The target is the ATP-binding component of an ABC superfamily cobalamin/Fe3+-siderophore transporter from Gammaproteobacteria.

Target sequence: MKNGELRVQQLLYGHDSPLFEAMDFHCQRGEIWAVLGRNGLGKSTLLDTLTGFLKPLGGSIEQQGGVGIVAQHSHLPFPYLVSDVVLMGRAQHVRLFSQPGRKDKQAVIDALEQLNIAHLAACTFSSLSGGQQQLVMIARALVTACQTLLLDEPCAALDLANQQVVLQLISDLAHRQQCGIIFTTHDPVHALQVATHTLLLLPEGKWLAGATDSIVTEENMQQAYGLALRKFRVENYATPFIAPLFMINQVPKSQR

Starting nanobody, numbered sequentially along the chain: EVQLVESGGGVVQPGRSLRLSCAASGFPISNYQTHWVRQAPGKGLEWIGNINYEGTTNYNPSLKSLVTISRDDSTNTLYLQMNSLRAEDTAIYYCARIYGFGPGGLGGLDSSSWGKGTLVTVSS

In silico complex, binder last:
Amino acid sequence: MKNGELRVQQLLYGHDSPLFEAMDFHCQRGEIWAVLGRNGLGKSTLLDTLTGFLKPLGGSIEQQGGVGIVAQHSHLPFPYLVSDVVLMGRAQHVRLFSQPGRKDKQAVIDALEQLNIAHLAACTFSSLSGGQQQLVMIARALVTACQTLLLDEPCAALDLANQQVVLQLISDLAHRQQCGIIFTTHDPVHALQVATHTLLLLPEGKWLAGATDSIVTEENMQQAYGLALRKFRVENYATPFIAPLFMINQVPKSQR
Amino acid sequence: EVQLVESGGGVVQPGRSLRLSCAASGFPISNYQTHWVRQAPGKGLEWIGNINYEGTTNYNPSLKSLVTISRDDSTNTLYLQMNSLRAEDTAIYYCARIYGFGPGGLGGLDSSSWGKGTLVTVSS
């Protein structure tokens, strides 16, 4: 197994009993895996298991080259400055609680600028909105330079402009820096935009894995979400989209 | 409800030993990676070590010869044994269920559960 790869074989995960049938997939360097499914199916629990935070119920997880994680909820027990939170991602380049060097401080500045939050550097992390906190935690992951990055709902709580920034960053990390990326989302458009592969979590403990275009289909989305979606192309745009067909019943005028 | 409660702190003379306890509730500690972390006055957080779900321990290299982490699954309790205490070991000691305080640094402080801490003062 090469550095920057994460292989899962016959994985059973959950808190008390398996959430899914035995699961197999392999995230290679430069690949972007979307873990797609409805909220509550265990997307976060999968990431907890892949990082070694939570004990697997069975199977094996093989990983080399270090794993970074951006969790969905960011609660720090201390009043750290934003710049200090991001600097924590440099720990492998600075002895724990030692003074950082000029390179480490520059990396923090660069990451904050890349995410358009440099103006927050001197703010207390706990004073930020949830979306701002998410961007700070992503900046921290940027400065780690790890070869495998796991992101739990990285676009949640973000407006569309910031989602664009994050999705572009995910693409750049995989394609330019050859990181392996695994991110969770409930939005199949995110998978279509940036993921090379998709792990689709389905009801009743079923799952599918493969190339994103083969997994994110109208049929599979109907099975996953219990509602019709339409996959389509926009003129002069390279990637397909998919959108829900919400059933909004109108009161007929004759009955009003 | 996830809770972690540290105990066993107090004033202790240099050269002595002290064992801290962390009572966990709301989750089985045998299924998670749990950690000890400390904060000396005027300093940032210092990772002491962890114990994973298989019982394997990892330590901050600067503290490895001075500390031992253990776990009792039947009482859902984490322990930190500290030996040959020095004035510089004066700190608030926390137990935590956190990401990223294992080998390789400080990632993953988010989504963690922390205790309130127990103060250890080493003085003559």
């Amino acid at each position: 197994m090469k550095n920057g790869e994460l292989r899962v074989q016959q994985l059973l995960y959950g808190h008390d009993s398996p959430l899914f049938e035995a699961m197999d997939f392999h995230c290679q360097r430069g690949e972007i895996w979307a873990v797609l499914g409805r909220n509550g199916l265990g997307k976060s629990t999968l990431l907890d298991t892949l990082t070694g935070f939570l004990k697997p119920l069975g199977g094996s997880i093989e990983q080399q080259g270090g794993v970074g994680i951006v969790a969905q909820h960011s609660h720090l027990p201390f009043p750290y400055l934003v710049s200090d939170v991001v600097l924590m991602g440099r720990a492998q380049h600075v002895r724990l609680f030692s003074q950082p060097g000029r390179k480490d401080k520059q990396a923090v500045i660069d990451a904050l600028e890349q995410l358009n939050i440099a103006h927050l550097a001197a703010c207390t992390f706990s004073s930020l909105s949830g979306g701002q906190q998410q961007l700070v935690m992503i900046a921290r992951a940027l400065v780690t330079a790890c070869q495998t990055l796991l992101l739990d709902e990285p676009c949640a709580a973000l407006d569309l402009a910031n989602q664009q920034v994050v999705l572009q960053l995910i693409s750049d990390l995989a394609h330019r820096q050859q990181c392996g990326i695994i991110f969770t989302t409930h939005d199949p458009v995110h998978a279509l935009q940036v993921a090379t592969h998709t792990l689709l979590l389905l009801p009743e403990g079923k799952w599918l894995a493969g190339a994103t275009d083969s997994i994110v289909t109208e049929e599979n989305m109907q099975q996953a979400y219990g509602l019709a979606l339409r996959k389509f192309r926009v003129e002069n745009y390279a990637t397909p989209f998919i959108a829900p067909l919400f059933m909004i019943n109108q009161v007929p005028k004759s009955q009003r | 409800e996830v809770q972690l409660v540290e105990s066993g702190g107090g004033v202790v003379q240099p050269g002595r030993s002290l064992r801290l306890s962390c009572a966990a509730s709301g989750f089985p500690i045998s299924n998670y990676q749990t950690h000890w972390v400390r904060q000396a006055p005027g300093k940032g957080l210092e990772w002491i070590g962890n114990i994973n779900y298989e019982g394997t321990t990892n330590y901050n290299p600067s503290l490895k010869s001075l500390v031992t982490i253990s776990r009792d699954d039947s009482t859902n309790t984490l322990y930190l044994q500290m030996n040959s205490l020095r004035a510089e070991d004066t700190a608030i000691y926390y137990c935590a269920r956190i990401y990223g305080f294992g080998p390789g640094g400080l990632g993953g402080l988010d989504s963690s559960s922390w205790g309130k801490g127990t103060l250890v003062t080493v003085s003559s």

Nothing here is measured: every structure and every outcome comes from a computational prediction.

The first step is p.Gln33Asn, in the binder's CDR1 loop, where Gln33 makes a backbone-to-backbone hydrogen bond with target Phe53. On this prediction, the mutation would make binding weaker, so the starting design remains the parent sequence. The variant cannot be placed on the target with confidence. Asparagine keeps the amide but is one methylene shorter and has different backbone preferences, which may unsettle the loop, though there are no reliable contacts to confirm this.

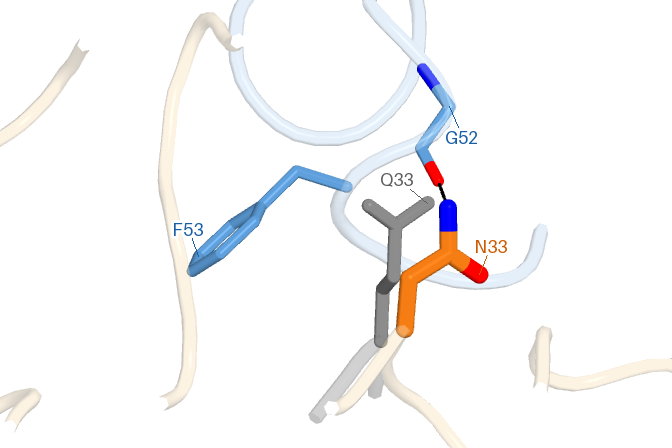
The p.Gln33Asn site, with the old side chain in gray, the new one in orange, and target Gly52 and Phe53 in blue. Only one of the repeated predictions is pictured each time, with dashes for its possible hydrogen bonds; some don't hold up in repeat predictions, and the text doesn't count them.

Next is p.Ser111Gly in CDR3, where the serine only grazes target His75. Should this mutation be adopted, the target is predicted to be held far more tightly, and the variant becomes the parent sequence. Gly111 makes no consistent contact in this model, but the backbone of binder Gly107 gains a hydrogen bond to target Arg140. The benefit is therefore probably indirect: glycine allows backbone angles that are costly for other residues, and may let the loop settle better against the target.

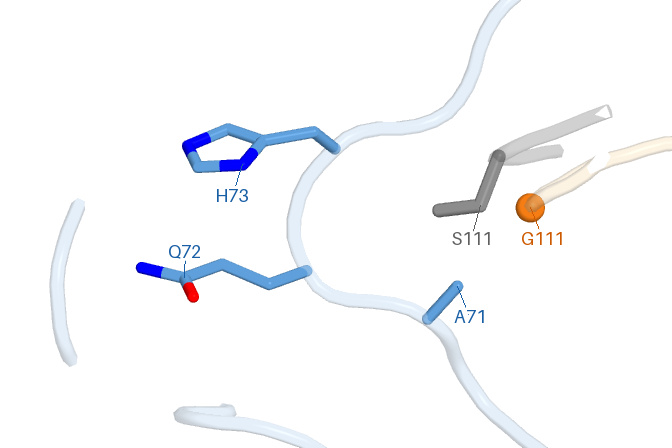
The p.Ser111Gly site beside target Ala71, Gln72 and His73.

Also in CDR3 is p.Leu106Ile. Leu106 rests on target Met88 in the starting design but has no stable partner in the current parent sequence. At a quick pass, the mutation seems to help predicted binding, and it is carried forward. Ile106 lies against target Val67, Gly68, Thr144 and Cys146. The two residues are the same size and both hydrophobic, so shape is the likely difference: isoleucine branches nearer the backbone, which may suit this spot between a target strand and helix.

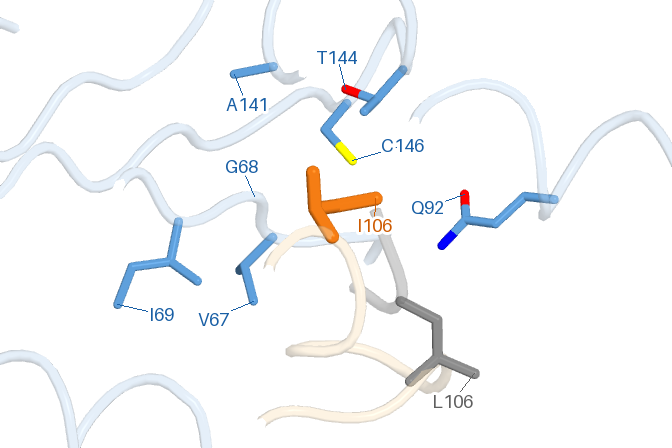
The p.Leu106Ile site among target residues including Val67, Gly68, Ile69, Thr144 and Cys146.

The next step, p.Gln33Leu, returns to the CDR1 glutamine whose backbone pairs with target Phe53. As modelled, the mutation would make binding stronger, and it joins Gly111 and Ile106 in the parent sequence. Leu33 keeps the backbone bond and adds side-chain contact with Phe53. Elsewhere, binder Gly104 gains a backbone-to-backbone hydrogen bond with target Val67, while binder Ile106 loses touch with target Gly68. A nonpolar side chain plausibly suits the aromatic ring better than an amide does, which would also fit the poorer result with the short, polar asparagine.

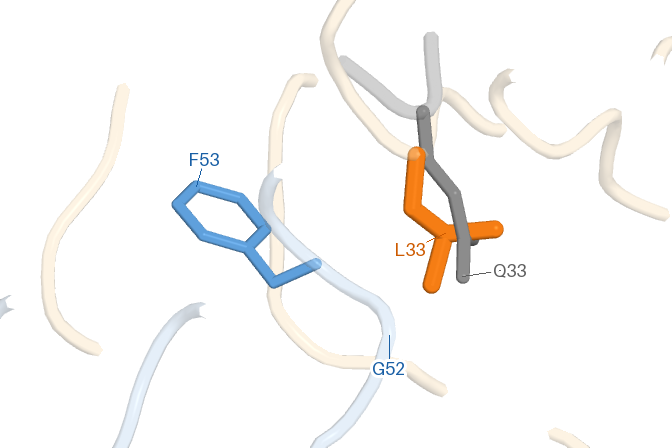
The p.Gln33Leu site with target Gly52 and Phe53.

With p.Gly104His, a side chain is added to the CDR3 glycine that now bonds to the backbone of target Val67. Should it be adopted, the target is expected to be held about equally tightly, and the parent sequence stays as it is. His104 finds no lasting contact, the Val67 bond disappears, and binder Asp110 no longer touches target Met137. These losses have little apparent cost, suggesting that neither contact is essential.

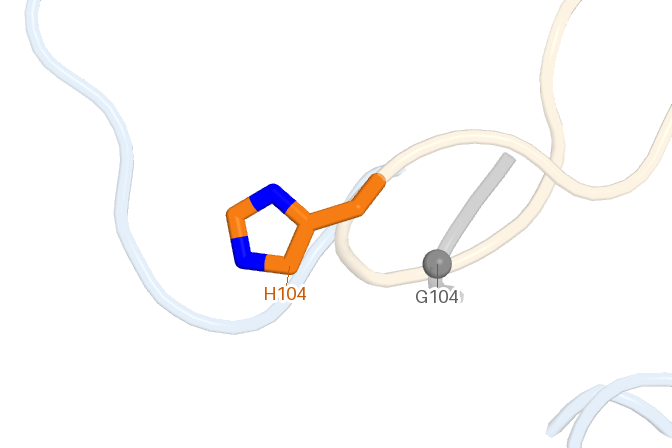
The p.Gly104His site, with the old binder laid onto the new pose and no target residue near enough to draw.

The mutation p.Ile98Phe enlarges a CDR3 residue that just brushes target Phe53. On a quick reading of the prediction, it seems to hurt binding, and it is not kept. Phe98 engages Phe53 no more than isoleucine does. Binder Tyr99 gains contact with target Thr51, but binder Asp110 loses its hydrogen bond to target Ser74. The bulkier ring may distort the loop without adding useful surface of its own.

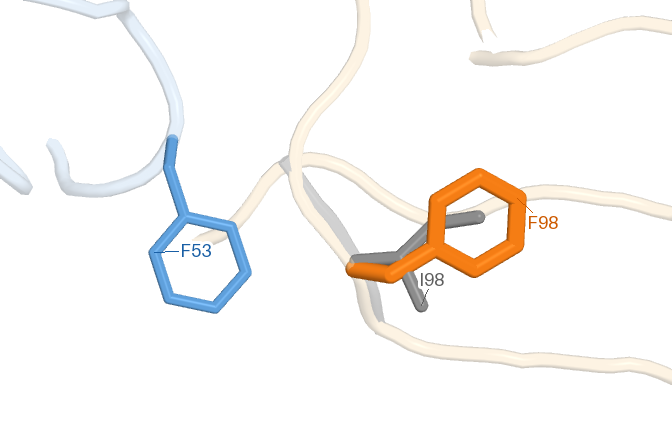
The p.Ile98Phe site next to target Phe53.

Further along CDR3, p.Gly102Tyr replaces a glycine in marginal contact with target Gln92. On this prediction, binding would be much the same, so the parent sequence keeps its glycine. Tyr102 only skims target Ala91 and Thr144. There appears to be room for a ring here, but no snug site to reward it.

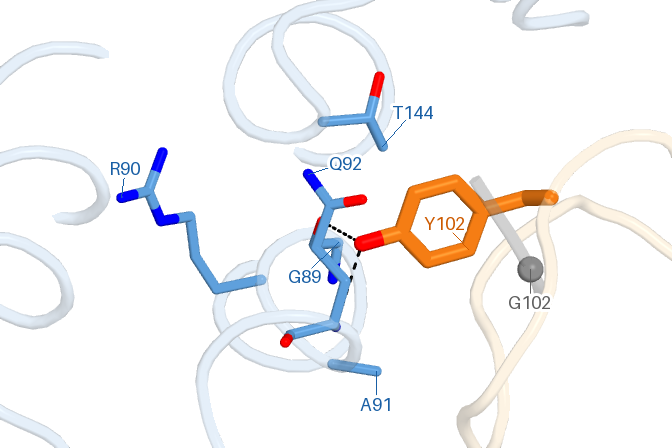
The p.Gly102Tyr site with target Gly89, Arg90, Ala91, Gln92 and Thr144.

The following step, p.Ile106Leu, restores the original residue at this position. In the present parent sequence, Ile106 touches target Thr144 and shares a backbone hydrogen bond with target Ile69. Were the reversal adopted, the modelled grip on the target would be about as tight, and Ile106 stays. Leu106 leans on target Ala91 instead, and the bond between binder Gly104 and target Val67 is lost. Isoleucine's earlier advantage does not reappear now that Leu33 is present, suggesting that a mutation's value depends on the sequence around it.

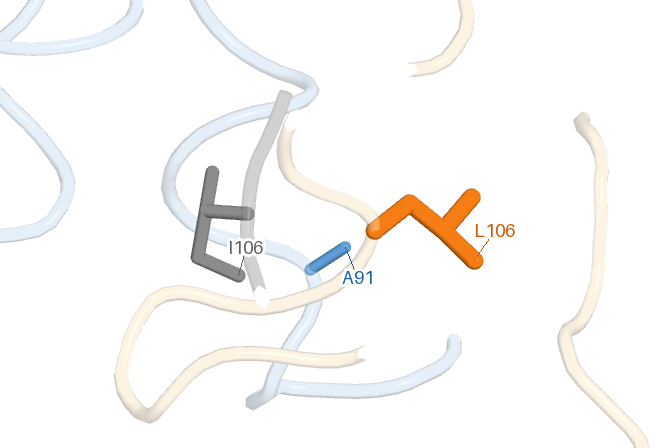
The p.Ile106Leu site near target Ala91, with the old binder laid onto the new pose.

In CDR2, p.Tyr53Asn replaces a tyrosine that lies across target Gly52, Leu54, Lys55 and Pro56. At first pass, the mutation seems to hurt predicted binding badly, and it is set aside. The model no longer settles on a trustworthy arrangement of the complex. A small amide probably cannot replace the broad surface that the ring presents to this target loop.

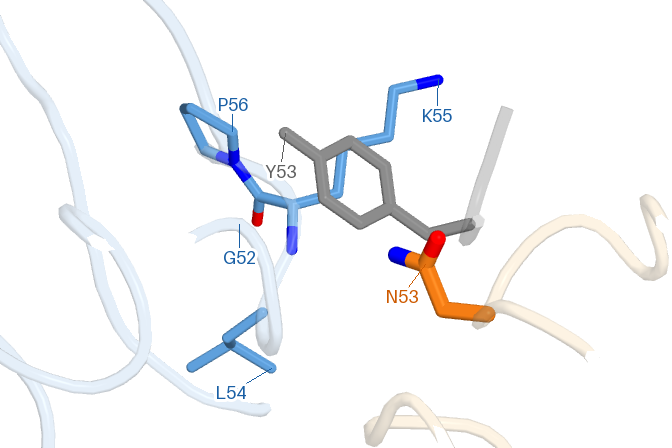
The p.Tyr53Asn site with target Gly52, Leu54, Lys55 and Pro56.

At the same position, p.Tyr53Leu puts an aliphatic side chain in place of the ring that covers that loop. By this calculation, binding would be far weaker, and the parent sequence retains Tyr53. Again the binder has no dependable placement. Hydrophobicity alone seems insufficient, so the tyrosine's flat shape, its reach or its hydroxyl may be what matters.

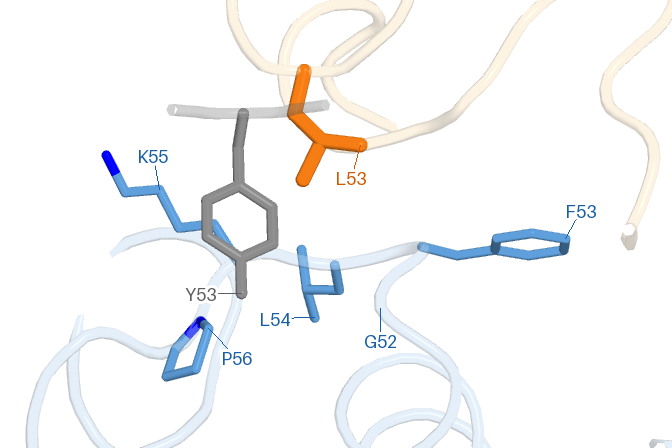
The p.Tyr53Leu site along the target loop from Gly52 to Pro56.

Back in CDR3, p.Ile106Asn makes a polar residue of the isoleucine that meets target Thr144 and the backbone of target Ile69. Should it be adopted, the target is predicted to be held about as firmly, and the parent sequence is unchanged. Asn106 makes only glancing contact with target Gly68 and Ile69. Together with the leucine reversal, this suggests that position 106 contributes little through its side chain in the current background.

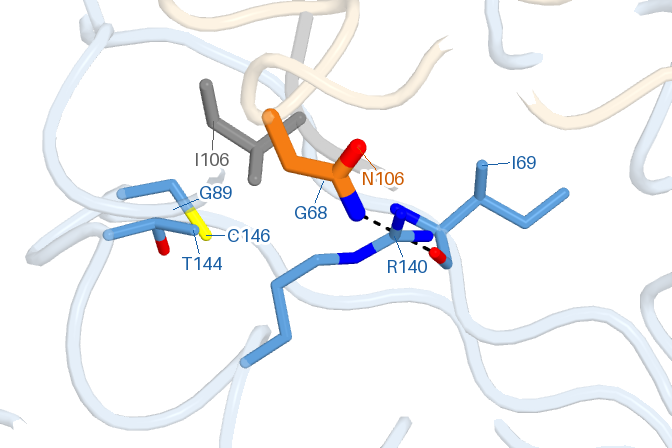
The p.Ile106Asn site among target residues including Gly68, Ile69, Arg140 and Thr144.

The mutation p.Asp110Tyr removes a negative charge from CDR3. Asp110 forms a salt bridge with target Arg140, hydrogen-bonds to target Ser74 and touches target Met137. A quick look at the prediction suggests that the mutation hurts binding, and it is dropped. Tyr110 contacts target Ala71, Ser74, Met137 and Arg140, and hydrogen-bonds to the backbone of Ala71. The ring finds room, but its contacts apparently do not repay the loss of the charge pair and the Ser74 bond.

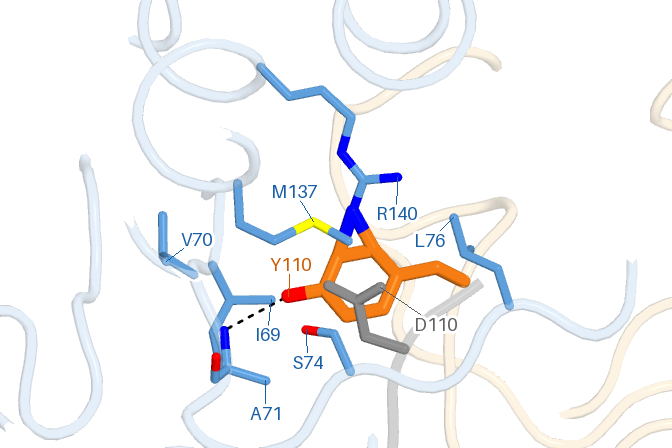
The p.Asp110Tyr site with target residues including Ala71, Ser74, Met137 and Arg140, the old binder laid onto the new pose.

Next comes p.Tyr99Met, also in CDR3. Tyr99 hydrogen-bonds to target Asp48 and nestles against that residue and target Phe53, Ile69 and Ala71. On this prediction, the mutation would make binding far weaker, so Tyr99 stays. Met99 still reaches Phe53 and Ile69, but not Asp48 or Ala71, and the binder shifts on the target. Binder Gly104 loses its bond to target Val67, and binder Asp110 loses its Ser74 bond and Met137 contact. The tyrosine probably anchors the loop through a rigid ring and a hydroxyl, both of which methionine lacks.

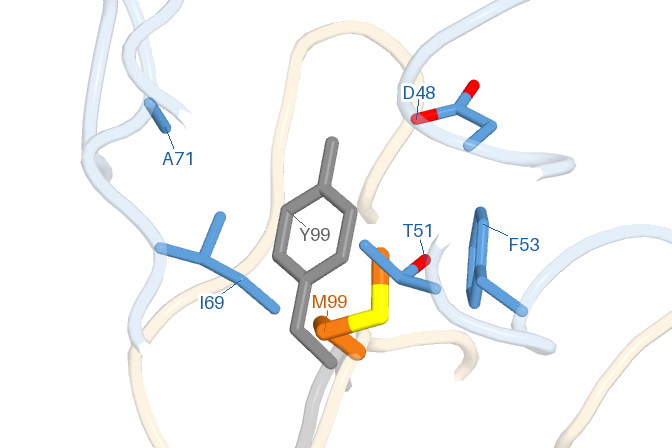
The p.Tyr99Met site with target Asp48, Thr51, Phe53, Ile69 and Ala71.

The step p.Gly107Gln changes the CDR3 glycine whose backbone hydrogen-bonds to target Arg140. With this mutation, the target is expected to be held about equally tightly, and it is not carried forward. Gln107 rests against target Gly68 and Thr144 in place of that bond, while binder Asp110 loses contact with target Met137. The gains and losses may roughly cancel.

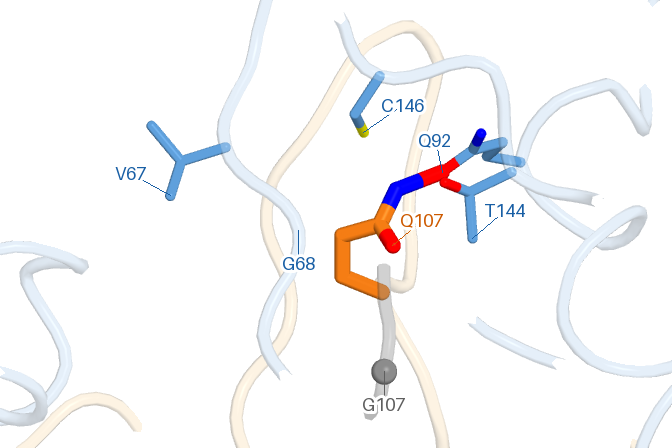
The p.Gly107Gln site with target Val67, Gly68, Gln92, Thr144 and Cys146, the old binder laid onto the new pose.

With p.Phe101Tyr, a hydroxyl is added to a CDR3 ring that has no persistent contact with the target. At a quick pass, the mutation seems neutral for predicted binding, and Phe101 remains. Tyr101 does reach target Ala91, but this contact is presumably too peripheral to matter.

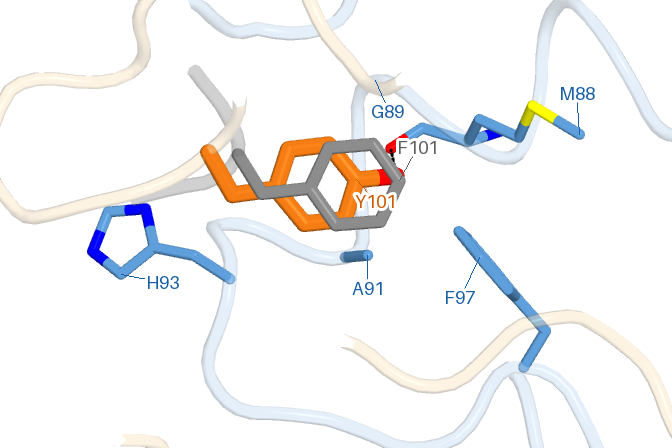
The p.Phe101Tyr site with target Met88, Gly89, Ala91, His93 and Phe97.

In CDR2, p.Tyr53Asp puts a short acid in place of the ring that spans target Gly52, Leu54, Lys55 and Pro56. As computed, the mutation would make binding far weaker, and the parent sequence stands. No reliable complex emerges. Although target Lys55 could in principle attract a carboxylate, the result matches those for asparagine and leucine, pointing to loss of the ring as the likely common cause.

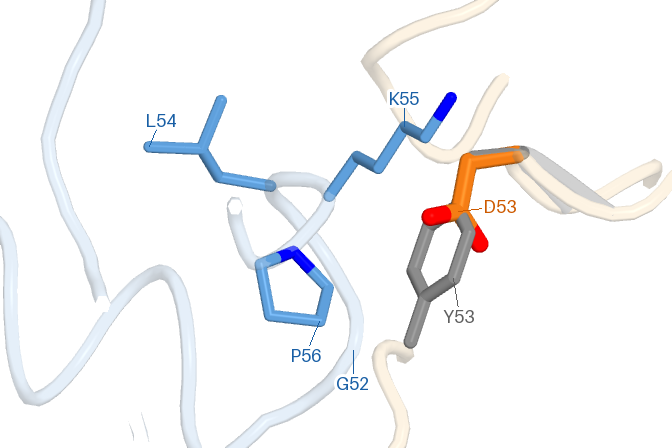
The p.Tyr53Asp site with target Gly52, Leu54, Lys55 and Pro56, the variant laid onto the earlier design's pose.

The best design overall carries p.Gln33Leu, p.Leu106Ile and p.Ser111Gly. It is predicted to bind far better than the starting nanobody, and its interface is modelled with confidence.

Final sequence: EVQLVESGGGVVQPGRSLRLSCAASGFPISNYLTHWVRQAPGKGLEWIGNINYEGTTNYNPSLKSLVTISRDDSTNTLYLQMNSLRAEDTAIYYCARIYGFGPGGIGGLDGSSWGKGTLVTVSS

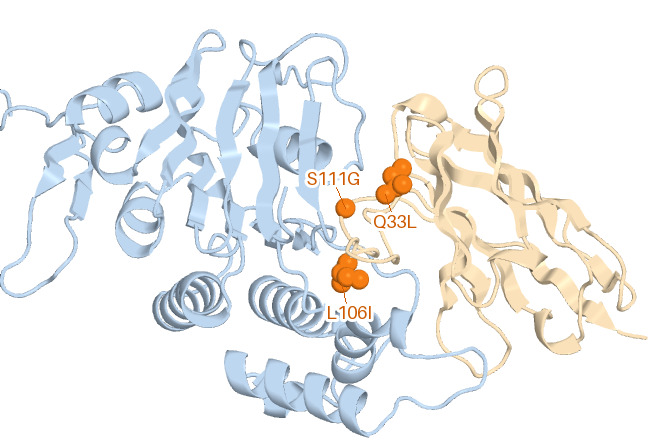
The whole final complex, with the target in pale blue, the binder in pale orange and the side chains that differ from the start as orange spheres.

The predictions favor a binder that covers the target loop from Gly52 to Pro56 with aromatic and nonpolar side chains. Binder position 53 does best with tyrosine, although no other aromatic residue is tested, and position 33 with a leucine against target Phe53. Position 99 favors a tyrosine that joins nonpolar contact to a hydrogen bond with target Asp48, and position 110 an aspartate facing target Arg140. Binder Asn31, Tyr32 and Arg97 also touch the Gly52 to Pro56 loop, and framework Leu45, Tyr94 and Trp114 meet the patch formed by target Pro77, Phe78 and Tyr80, but no step probes their importance.

In the rest of CDR3, the models seem to reward backbone fit more than added bulk. Glycine at 111 brings the largest predicted gain, and in the final design its backbone pairs with that of target His73. Binder Gly104, Ile106 and Gly107 also bond through their backbones, to target Val67, Ile69 and Arg140 respectively, yet in the final background these positions, like 101 and 102, accept the replacements tried with little change. The predictions argue against removing the tyrosine at binder position 53 or 99, trading the charge at 110 for a ring, enlarging 98 to phenylalanine, or placing asparagine at 33.